Side-chain recognition between a minibinder and bacterial nicotinamidase/pyrazinamidase

The target, a bacterial nicotinamidase/pyrazinamidase: MTTALILIDIQNDYFPGGALPVEGSEAATQEAARLLDRWRARHLPVIHVQHLSVRPGAPFLIPGTTGADIHVDVVPLPDEIVVTKNFPNSFRDTPLLERLRAVDADSLVIAGMMTHMCIDSTVRAAFDLGFRCVLAQDACATRNLRLDGADVPAAQVHTAFVAALNGLFAEARLTAAILADA

The starting design, a minibinder of 92 residues: SVAREGKRALYELAKAVREIERLRDEGFVSDEDYRRVLEQAMEIARDYQKRLKAAKTDEEKDEVNREFLEKYRVAIREMEALIRAAEERKNR

Backbone model:
């Protein structure tokens, strides 16, 4: 049994100049790259998840665009698994579970974007499927949310969602702490 | 910069291999051709990463990136030709 690294939706549209820039995407991706380097060095399983928006009129992560490409700082190697998805939950209608079983993974380290959306959905699904999850909290980023005129800054959105996941669904850790144990 | 070009080339190399894998799964590229391009791509990618990690100066890193880009250009031409041939078979 082993721990797989799951890198979720680290794609160009979330970076400056993209269709939906995410505050902190660059810093979070630097931490994700450190995890990626370590997993590669230890020959541990890595899975890249790439979101493709297939609904008509989707404004970002559009198939075939540079915006939907995985960011160069976490470039998948030719033999690394890339799973494409069309929903926030990375397991929904994808081979992700099959791929994780094939590498004998029972625990996950999860990083990527967005904290409130694909990260949240995927962590909860992984927990329900029986995986032990570690959320690399500083390797995740998200955007401002608004409800009924109330604006919630990205940092507060991030903290609230990480706090909600931490404990039952995942153990939230800083990348440095994860790397110290690995 | 040549470092940025090297990172982009590694991405494009891996993307081309995955496209060839998809065409092989659809029956338009042989298992032998897929294995050949995957092995070639992994040899180039691993050498690049190993040498980049060993490089101590920006000048050394730039030379590693330039050498990788040369190998990339040769490999990608072959892969693109294979993809075009496979797509022509698919569209018949």
């Amino acid at each position: 049994m082993t721990t797989a690294l799951i890198l979720i939706d680290i794609q160009n549209d979330y970076f400056p100049g993209g269709a939906l820039p995410v505050e902190g995407s660059e810093a979070a991706t630097q931490e994700a790259a450190r995890l990626l380097d370590r997993w590669r060095a230890r020959h541990l399983p890595v899975i890249h998840v790439q979101h493709l928006s297939v609904r008509p009129g989707a404004p970002f992560l559009i198939p075939g665009t540079t915006g939907a490409d995985i960011h160069v700082d976490v470039v998948p190697l030719p033999d690394e698994i890339v799973v494409t998805k069309n929903f926030p939950n990375s397991f929904r209608d994808t081979p992700l579970l099959e791929r994780l079983r094939a590498v004998d993974a029972d625990s996950l380290v999860i990083a990527g974007m967005m904290t409130h959306m694909c990260i949240d959905s995927t962590v909860r699904a992984a927990f329900d499927l029986g995986f032990r999850c570690v959320l690399a909290q500083d390797a995740c980023a998200t955007r401002n949310l608004r409800l009924d005129g109330a604006d919630v800054p990205a940092a507060q959105v991030h903290t609230a969602f990480v706090a909600a996941l931490n404990g039952l669904f995942a153990e939230a850790r800083l990348t440095a702490a994860i790397l110290a144990d690995a | 910069s040549v470092a940025r070009e090297g990172k982009r080339a590694l991405y494009e190399l891996a993307k081309a291999v995955r496209e060839i894998e998809r065409l092989r799964d659809e029956g338009f590229v042989s298992d032998e051709d897929y294995r050949r391009v995957l092995e070639q791509a992994m040899e180039i990618a691993r050498d690049y990463q190993k040498r980049l990690k060993a490089a101590k100066t920006d000048e050394e890193k730039d030379e590693v990136n330039r050498e990788f880009l040369e190998k990339y250009r040769v490999a990608i031409r072959e892969m693109e030709a294979l993809i075009r041939a496979a797509e022509e078979r698919k569209n018949r």

The site centers on a target loop running from Asp69 to Asp79, with Val82 on a nearby strand. The loop mixes acidic residues with nonpolar ones, including Val72, Val75, Pro76, Leu77 and Pro78. The binder's first helix lies along this surface, and its second meets it at target Pro78 and Asp79. All structures and effects described here are model predictions, untested by experiment. Each variant is made from, and compared with, the best design so far, called the parent.

1. Isoleucine goes in place of Ala14, a first-helix residue that rests against target Pro78. The variant is a far poorer predicted binder, and the parent stays. No reliable bound arrangement emerges, which suggests that a bulky, branched side chain does not fit where the helix approaches the loop.

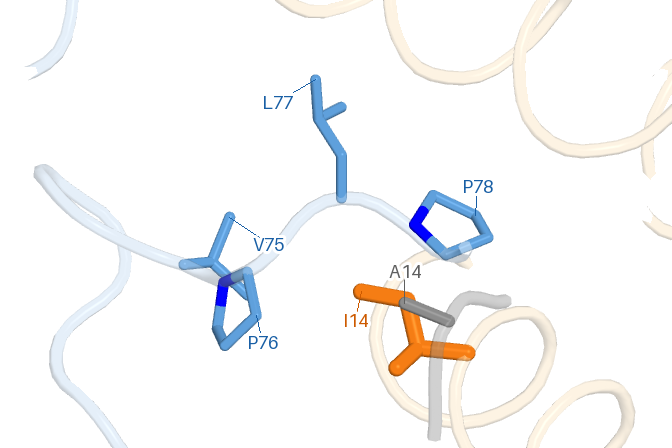
Isoleucine in place of Ala14 beside target Val75 to Pro78, with the old side chain gray, the new one orange and target residues blue. These views use one predicted model apiece and draw its polar contacts as dashes; the discussion ignores those that don't recur across predictions.

2. Isoleucine goes in place of both Leu10, which lies against target Val75 and Leu77, and Ala14, which meets target Pro78. The pair scores far below the parent and is dropped. Binder Ile10 keeps only target Val75, while Ile14 merely grazes the loop. New contacts appear elsewhere, including a hydrogen bond from binder Arg18 to the backbone of target Glu80, but apparently cannot make up for looser central packing.

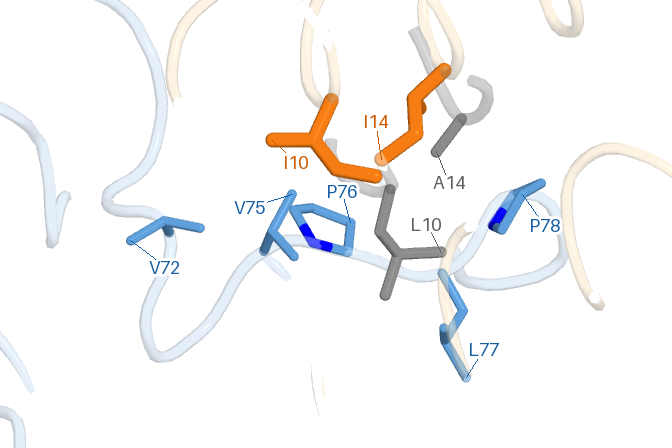
Isoleucines in place of Ala14 and Leu10, with target Val72 and Val75 to Pro78.

3. This variant has tyrosine in place of Arg4, lysine in place of Met42 and arginine in place of Lys50. Of the old residues, only Met42 steadily touches the target, at Pro78 and Asp79. The combination is predicted to boost binding and becomes the parent. Binder Tyr4 now lies against target Val72, Lys42 touches only target Asp79, and Arg50 makes no lasting contact. Added nonpolar packing and a positive charge near an aspartate may both help, but their contributions cannot be separated.

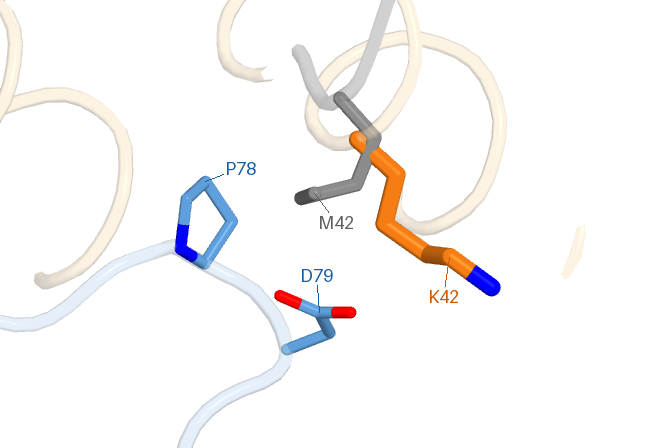
Lysine in place of Met42, with target Pro78 and Asp79.

4. Arginine goes in place of Lys42, the second-helix residue beside target Asp79. The variant scores about level with the parent, so lysine stays. Arginine forms a salt bridge with that aspartate, and binder Arg46 gains one with target Glu80. However, binder Tyr4 leaves target Val72, and binder Arg8 loses a bridge to target Asp69. The gains and losses plausibly cancel.

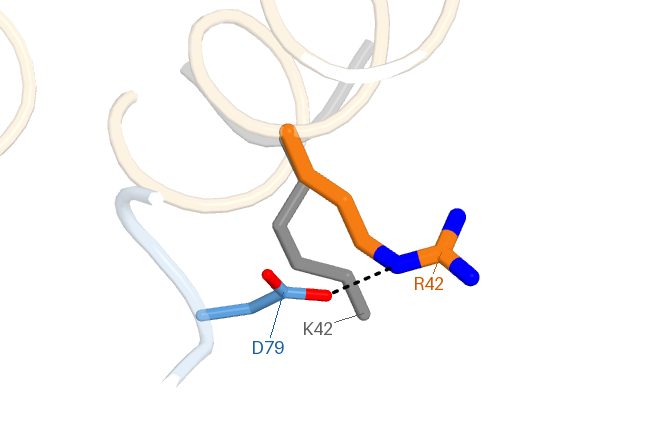
Arginine in place of Lys42, with target Asp79.

5. The edits are alanine in place of Arg8, phenylalanine in place of Leu10 and alanine in place of Arg18. In the parent, Arg8 pairs with target Asp69, Leu10 covers target Val75 and Leu77, and Arg18 touches target Val82. The set is computed to be strongly unfavorable and is discarded. The binder cannot be placed with confidence. An aromatic ring may crowd the leucine's space, although removing both arginines could also matter.

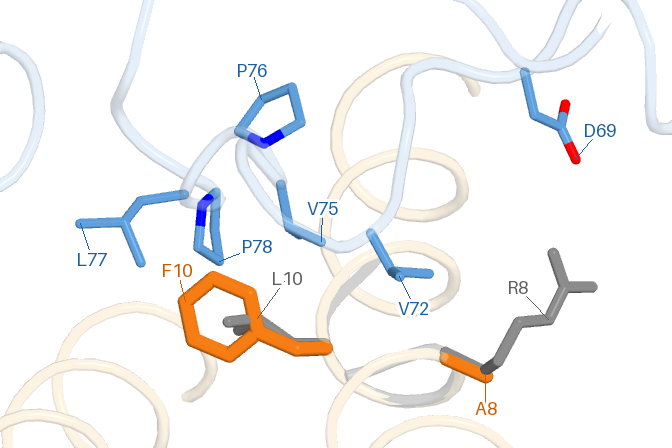
Phenylalanine in place of Leu10 and alanine in place of Arg8, overlaid on the parent's pose, with target Asp69, Val72 and Val75 to Pro78.

6. Glutamine goes in place of Arg18, which reaches from the first helix to target Val82. This single edit gives a better predicted binder and is carried forward. Glutamine keeps the valine contact, and binder Lys15 gains a salt bridge with target Asp69. A shorter, neutral side chain may sit more easily beside the nonpolar valine and let the helix settle.

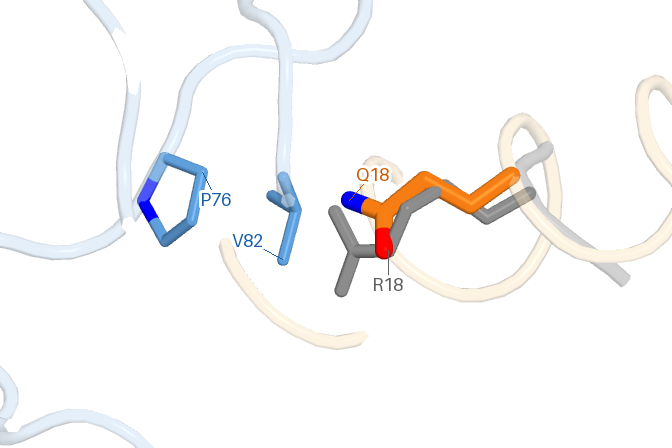
Glutamine in place of Arg18, with target Pro76 and Val82.

7. The variant carries isoleucine in place of Leu10, proline in place of Leu13 and arginine in place of Lys42. On the target, the first of these old residues touches Val75 and Leu77, the second Pro78 and the third Asp79. The edits are predicted to diminish binding greatly, and none is kept. No dependable complex is modelled. Proline is a likely contributor because it interrupts a helix's backbone hydrogen bonds, whereas the arginine alone makes little difference in variant 4.

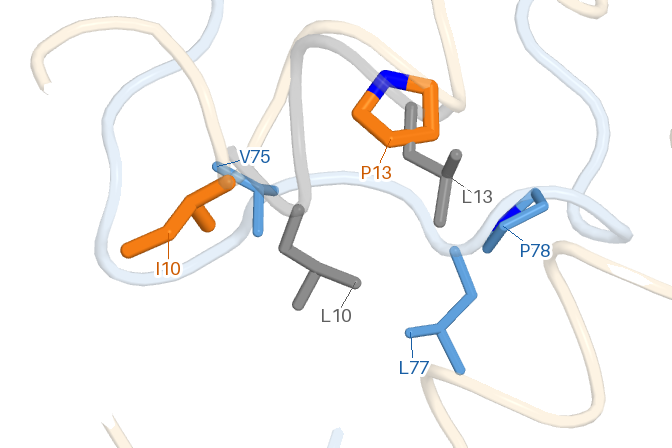
Isoleucine in place of Leu10 and proline in place of Leu13, overlaid on the parent's pose, with target Val75, Leu77 and Pro78.

8. Threonine goes in place of Leu10, isoleucine in place of Glu21 and proline in place of Arg46. The leucine meets target Val75 and Leu77, while the glutamate and arginine form salt bridges with target Arg99 and Asp79, respectively. The variant scores far below the parent and is set aside. Its position on the target is uncertain. Reduced nonpolar surface, lost charge pairs and a proline in the second helix could each contribute.

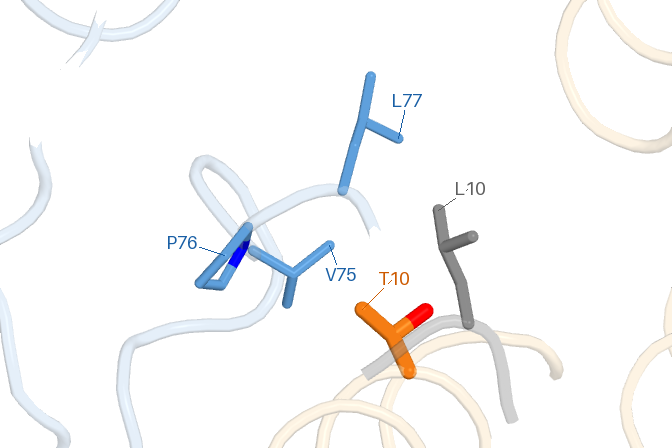
Threonine in place of Leu10, overlaid on the parent's pose, with target Val75, Pro76 and Leu77.

9. The second helix receives glutamine in place of Lys42, which touches target Asp79, and valine in place of Ala45, which touches target Pro78. The result is a much poorer predicted binder, and the parent stands. Valine still meets the proline, but glutamine scarcely reaches the target. Binder Leu13 and Ala14 lose target Pro78, and binder Leu10 loses target Leu77. The larger valine may wedge the loop away from the first helix, though it is not tested alone.

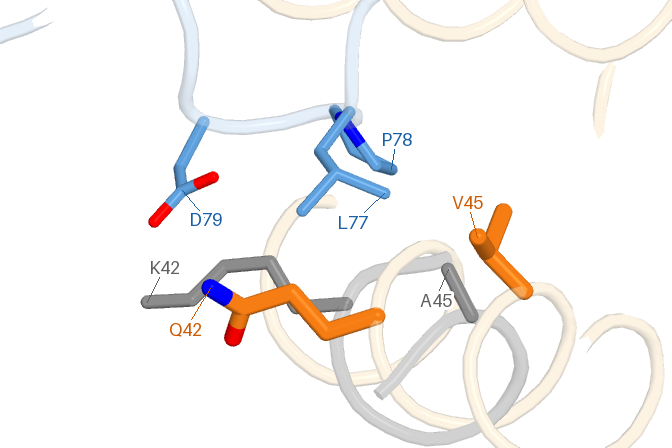
Valine in place of Ala45 and glutamine in place of Lys42, with target Leu77, Pro78 and Asp79.

10. Methionine goes in place of Arg8, the partner of target Asp69, and arginine in place of Gln18, the neighbor of target Val82. The pair is computed to be unfavorable and is not retained. Methionine only brushes target Val72, while arginine keeps the contact with target Val82. The decline may reflect the lost salt bridge, the reversal of variant 6, or both.

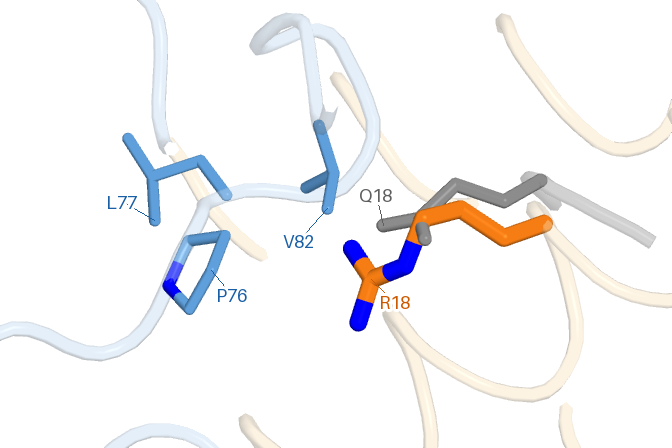
Arginine in place of Gln18, with target Pro76, Leu77 and Val82.

11. Leucine goes in place of Arg8 and tryptophan in place of Arg46. These arginines form salt bridges with target Asp69 and Asp79, respectively. The variant scores above the parent and replaces it. Leucine has no steady partner, but tryptophan lies against target Arg40, His43, Leu77 and Asp79 and hydrogen bonds to the aspartate. Binder Ala14 also gains target Pro76. The indole ring offers broad packing while preserving a polar link, a plausible source of the gain, although neither edit is isolated.

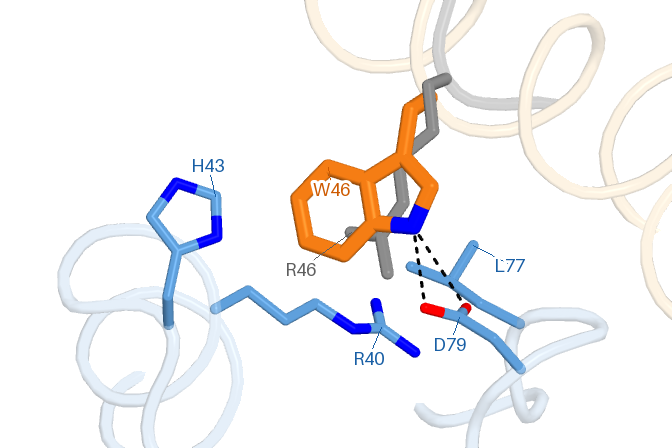
Tryptophan in place of Arg46, with target Arg40, His43, Leu77 and Asp79.

12. The binder receives arginine in place of Glu12, arginine in place of Gln18 and glutamate in place of Gln40. Only Gln18 has a steady target contact, with Val82. The edits are predicted to diminish binding and are dropped. Binder Arg18 keeps that contact and hydrogen bonds to the backbone of target Leu77 and Glu80, while the other new residues remain unengaged. Binder Leu13 and Ala14 lose their contacts with the loop's prolines, and binder Glu21 loses its bridge to target Arg99. These losses seem to outweigh the new bonds.

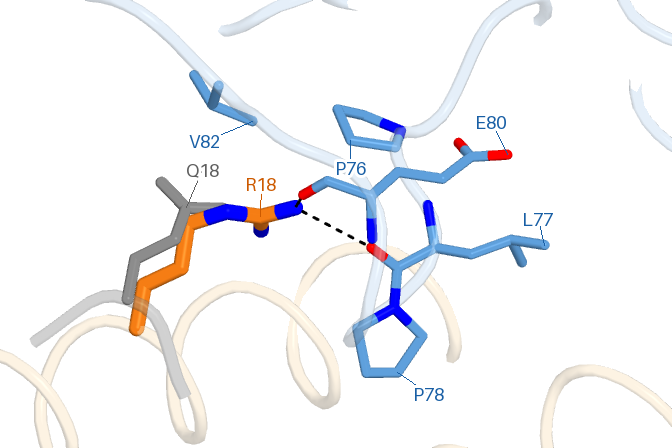
Arginine in place of Gln18, with target Pro76 to Pro78, Glu80 and Val82.

13. Arginine in place of Gln18, beside target Val82, is now the sole edit. It is computed to be strongly unfavorable, so glutamine stays. The valine contact survives, but binder Ala14 separates from target Pro76 and binder Glu21 from target Arg99. With these neighbors, the long, charged side chain appears to disturb the seating of the helix on either side of it.

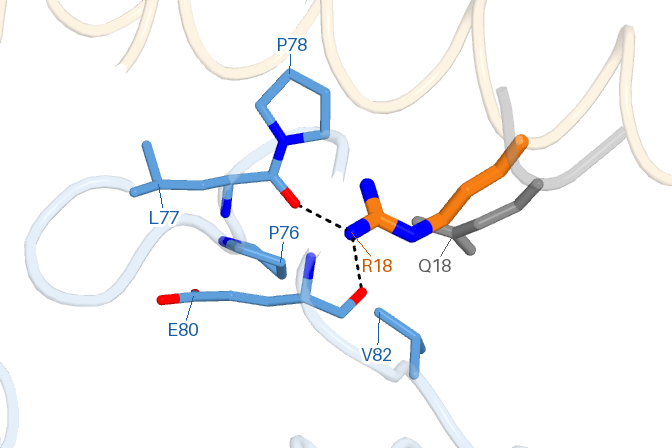
Arginine in place of Gln18, shown among target Pro76, Leu77, Pro78, Glu80 and Val82.

14. Arginine in place of Gln18, at target Val82, is joined by alanine in place of Arg22, which has no lasting target contact. The variant scores far below the parent and is discarded. Binder Arg18 bonds to the backbone of target Leu77 and Glu80, and Ala22 stays unengaged, while binder Tyr4, Leu13 and Ala14 all lose packing contacts. Removing a nearby positive charge does not seem to make the arginine easier to accommodate.

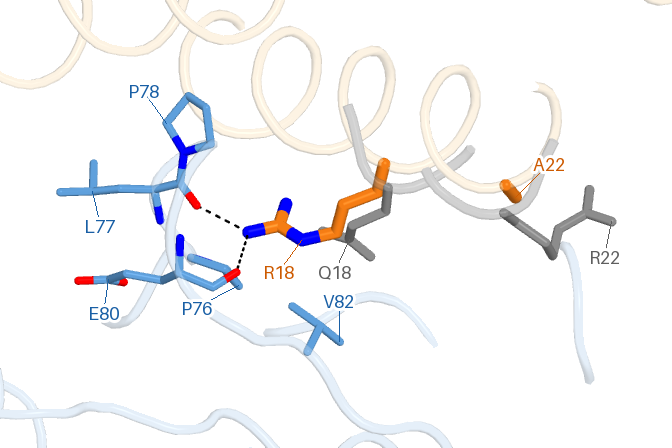
Arginine in place of Gln18 and alanine in place of Arg22, with target Pro76 to Pro78, Glu80 and Val82.

15. The edits are arginine in place of Gln18, glutamine in place of Glu21 and leucine in place of Gln49. The old residues engage target Val82, Arg99 and Leu77, respectively. This is a far poorer predicted binder, and the parent is kept. The contacts with target Val82 and Leu77 persist, but the salt bridge to target Arg99 disappears and binder Ala14 loses target Pro76. The resemblance to variant 13 suggests that the arginine could suffice to explain the decline.

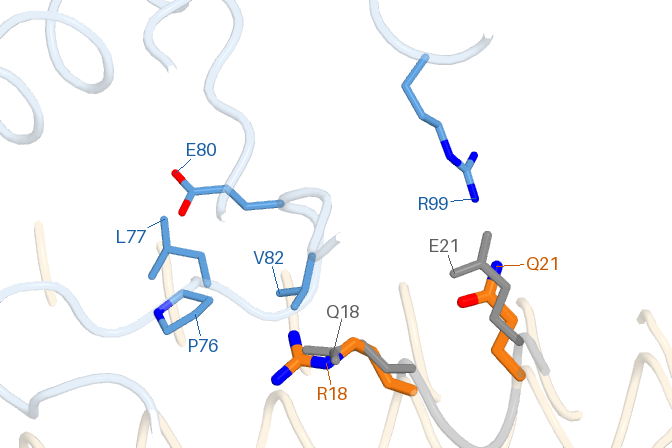
Arginine in place of Gln18 and glutamine in place of Glu21, with target Pro76, Leu77, Glu80, Val82 and Arg99.

16. Glutamate goes in place of Leu10, which covers target Val75 and Leu77, and valine in place of Glu21, which pairs with target Arg99. The edits are predicted to diminish binding sharply and are not kept. No convincing bound position is found. Burying a carboxylate against nonpolar side chains is probably costly, and valine cannot replace the charge pair.

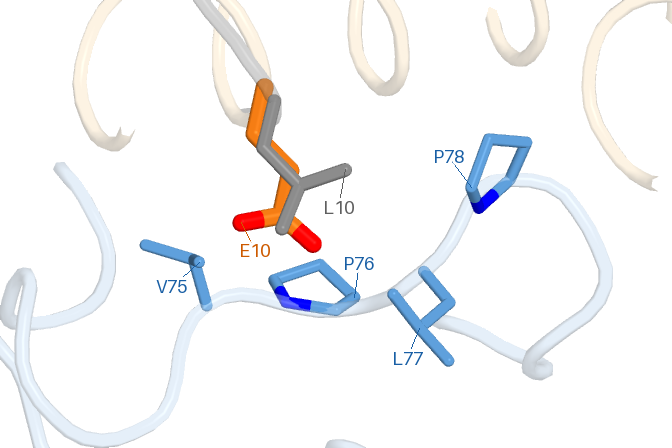
Glutamate in place of Leu10, overlaid on the parent's pose, with target Val75 to Pro78.

17. This variant has arginine in place of Glu12, glycine in place of Ala14 and arginine in place of Gln18. The glutamate has no steady partner, the alanine touches target Pro76, and the glutamine touches target Val82. Predicted binding is essentially unchanged, and the parent stays. Binder Arg12 is unengaged, Gly14 grazes target Pro78, and Arg18 bonds to the backbone of target Leu77 and Glu80. Binder Glu21 loses target Arg99, and binder Trp46 loses target His43. Glycine may leave room for the helix to accommodate Arg18, but the contacts do not explain why its usual penalty vanishes.

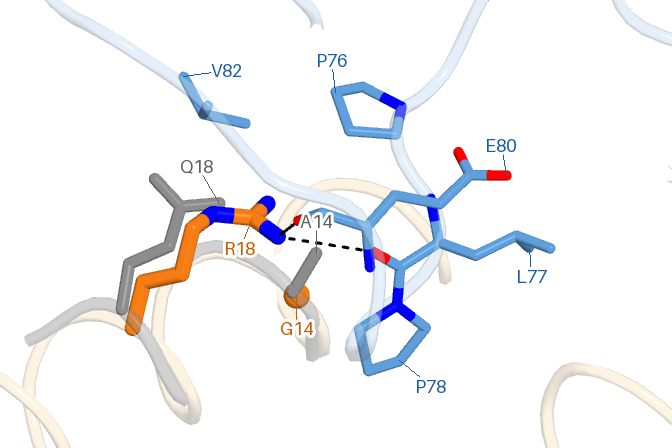
Arginine in place of Gln18 and glycine in place of Ala14, with target Pro76 to Pro78, Glu80 and Val82.

18. Tyrosine goes in place of Leu23, a first-helix residue without a steady target contact. The variant scores on a par with the parent and is not adopted. Tyrosine finds no partner either, so this position probably lies outside the interface.

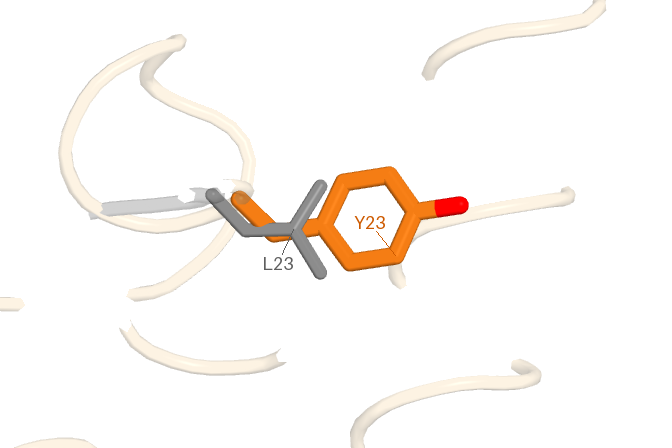
Tyrosine in place of Leu23, with no target residue near enough to be drawn.

The best design overall is variant 11, a far better predicted binder than the starting design, with a confidently modelled interface. It carries Tyr4, Lys42 and Arg50 from variant 3, Gln18 from variant 6, and its own Leu8 and Trp46.

Its sequence: SVAYEGKLALYELAKAVQEIERLRDEGFVSDEDYRRVLEQAKEIAWDYQRRLKAAKTDEEKDEVNREFLEKYRVAIREMEALIRAAEERKNR

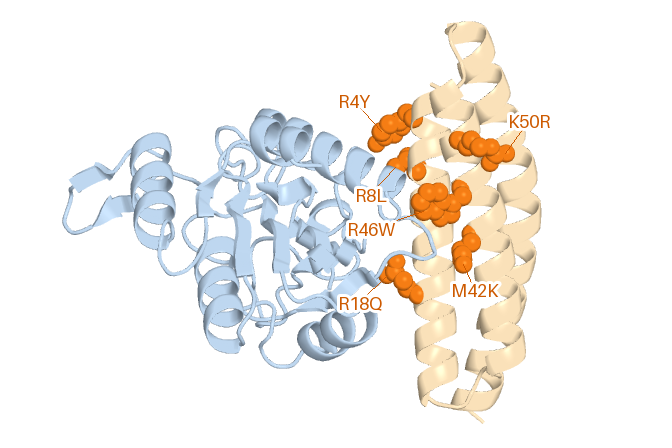
The whole final complex, with the target pale blue, the binder pale orange and side chains that differ from the start as orange spheres.

The predictions favor a close nonpolar fit around the target loop from Val75 to Pro78. Binder Leu10 covers target Val75 and Leu77, and every variant replacing it fares far worse, though always with other edits present. Binder Tyr11, never varied, lies along the loop and hydrogen bonds to the backbone of target Ile70. Binder Leu13, Val17, Ala41 and Ala45 surround target Pro78. A small side chain is favored at binder position 14, and probably at 45.

Around this center, the favored design places aromatic residues at binder positions 4 and 46, each introduced alongside other edits: tyrosine against target Val72, and tryptophan across target Arg40, His43, Leu77 and Asp79. Glutamine is preferred at position 18, while lysine and arginine serve about equally at 42. Binder Lys7, Lys15 and Glu21 complement the charges of target Asp73, Asp69 and Arg99, respectively.

The predictions argue against bulk at binder position 14 and against arginine at 18 while Ala14 is present. Less directly, they discourage polar residues at 10 and prolines within either contacting helix. They favor preserving the packing around the target's Pro76 and Pro78 over adding hydrogen bonds at its expense.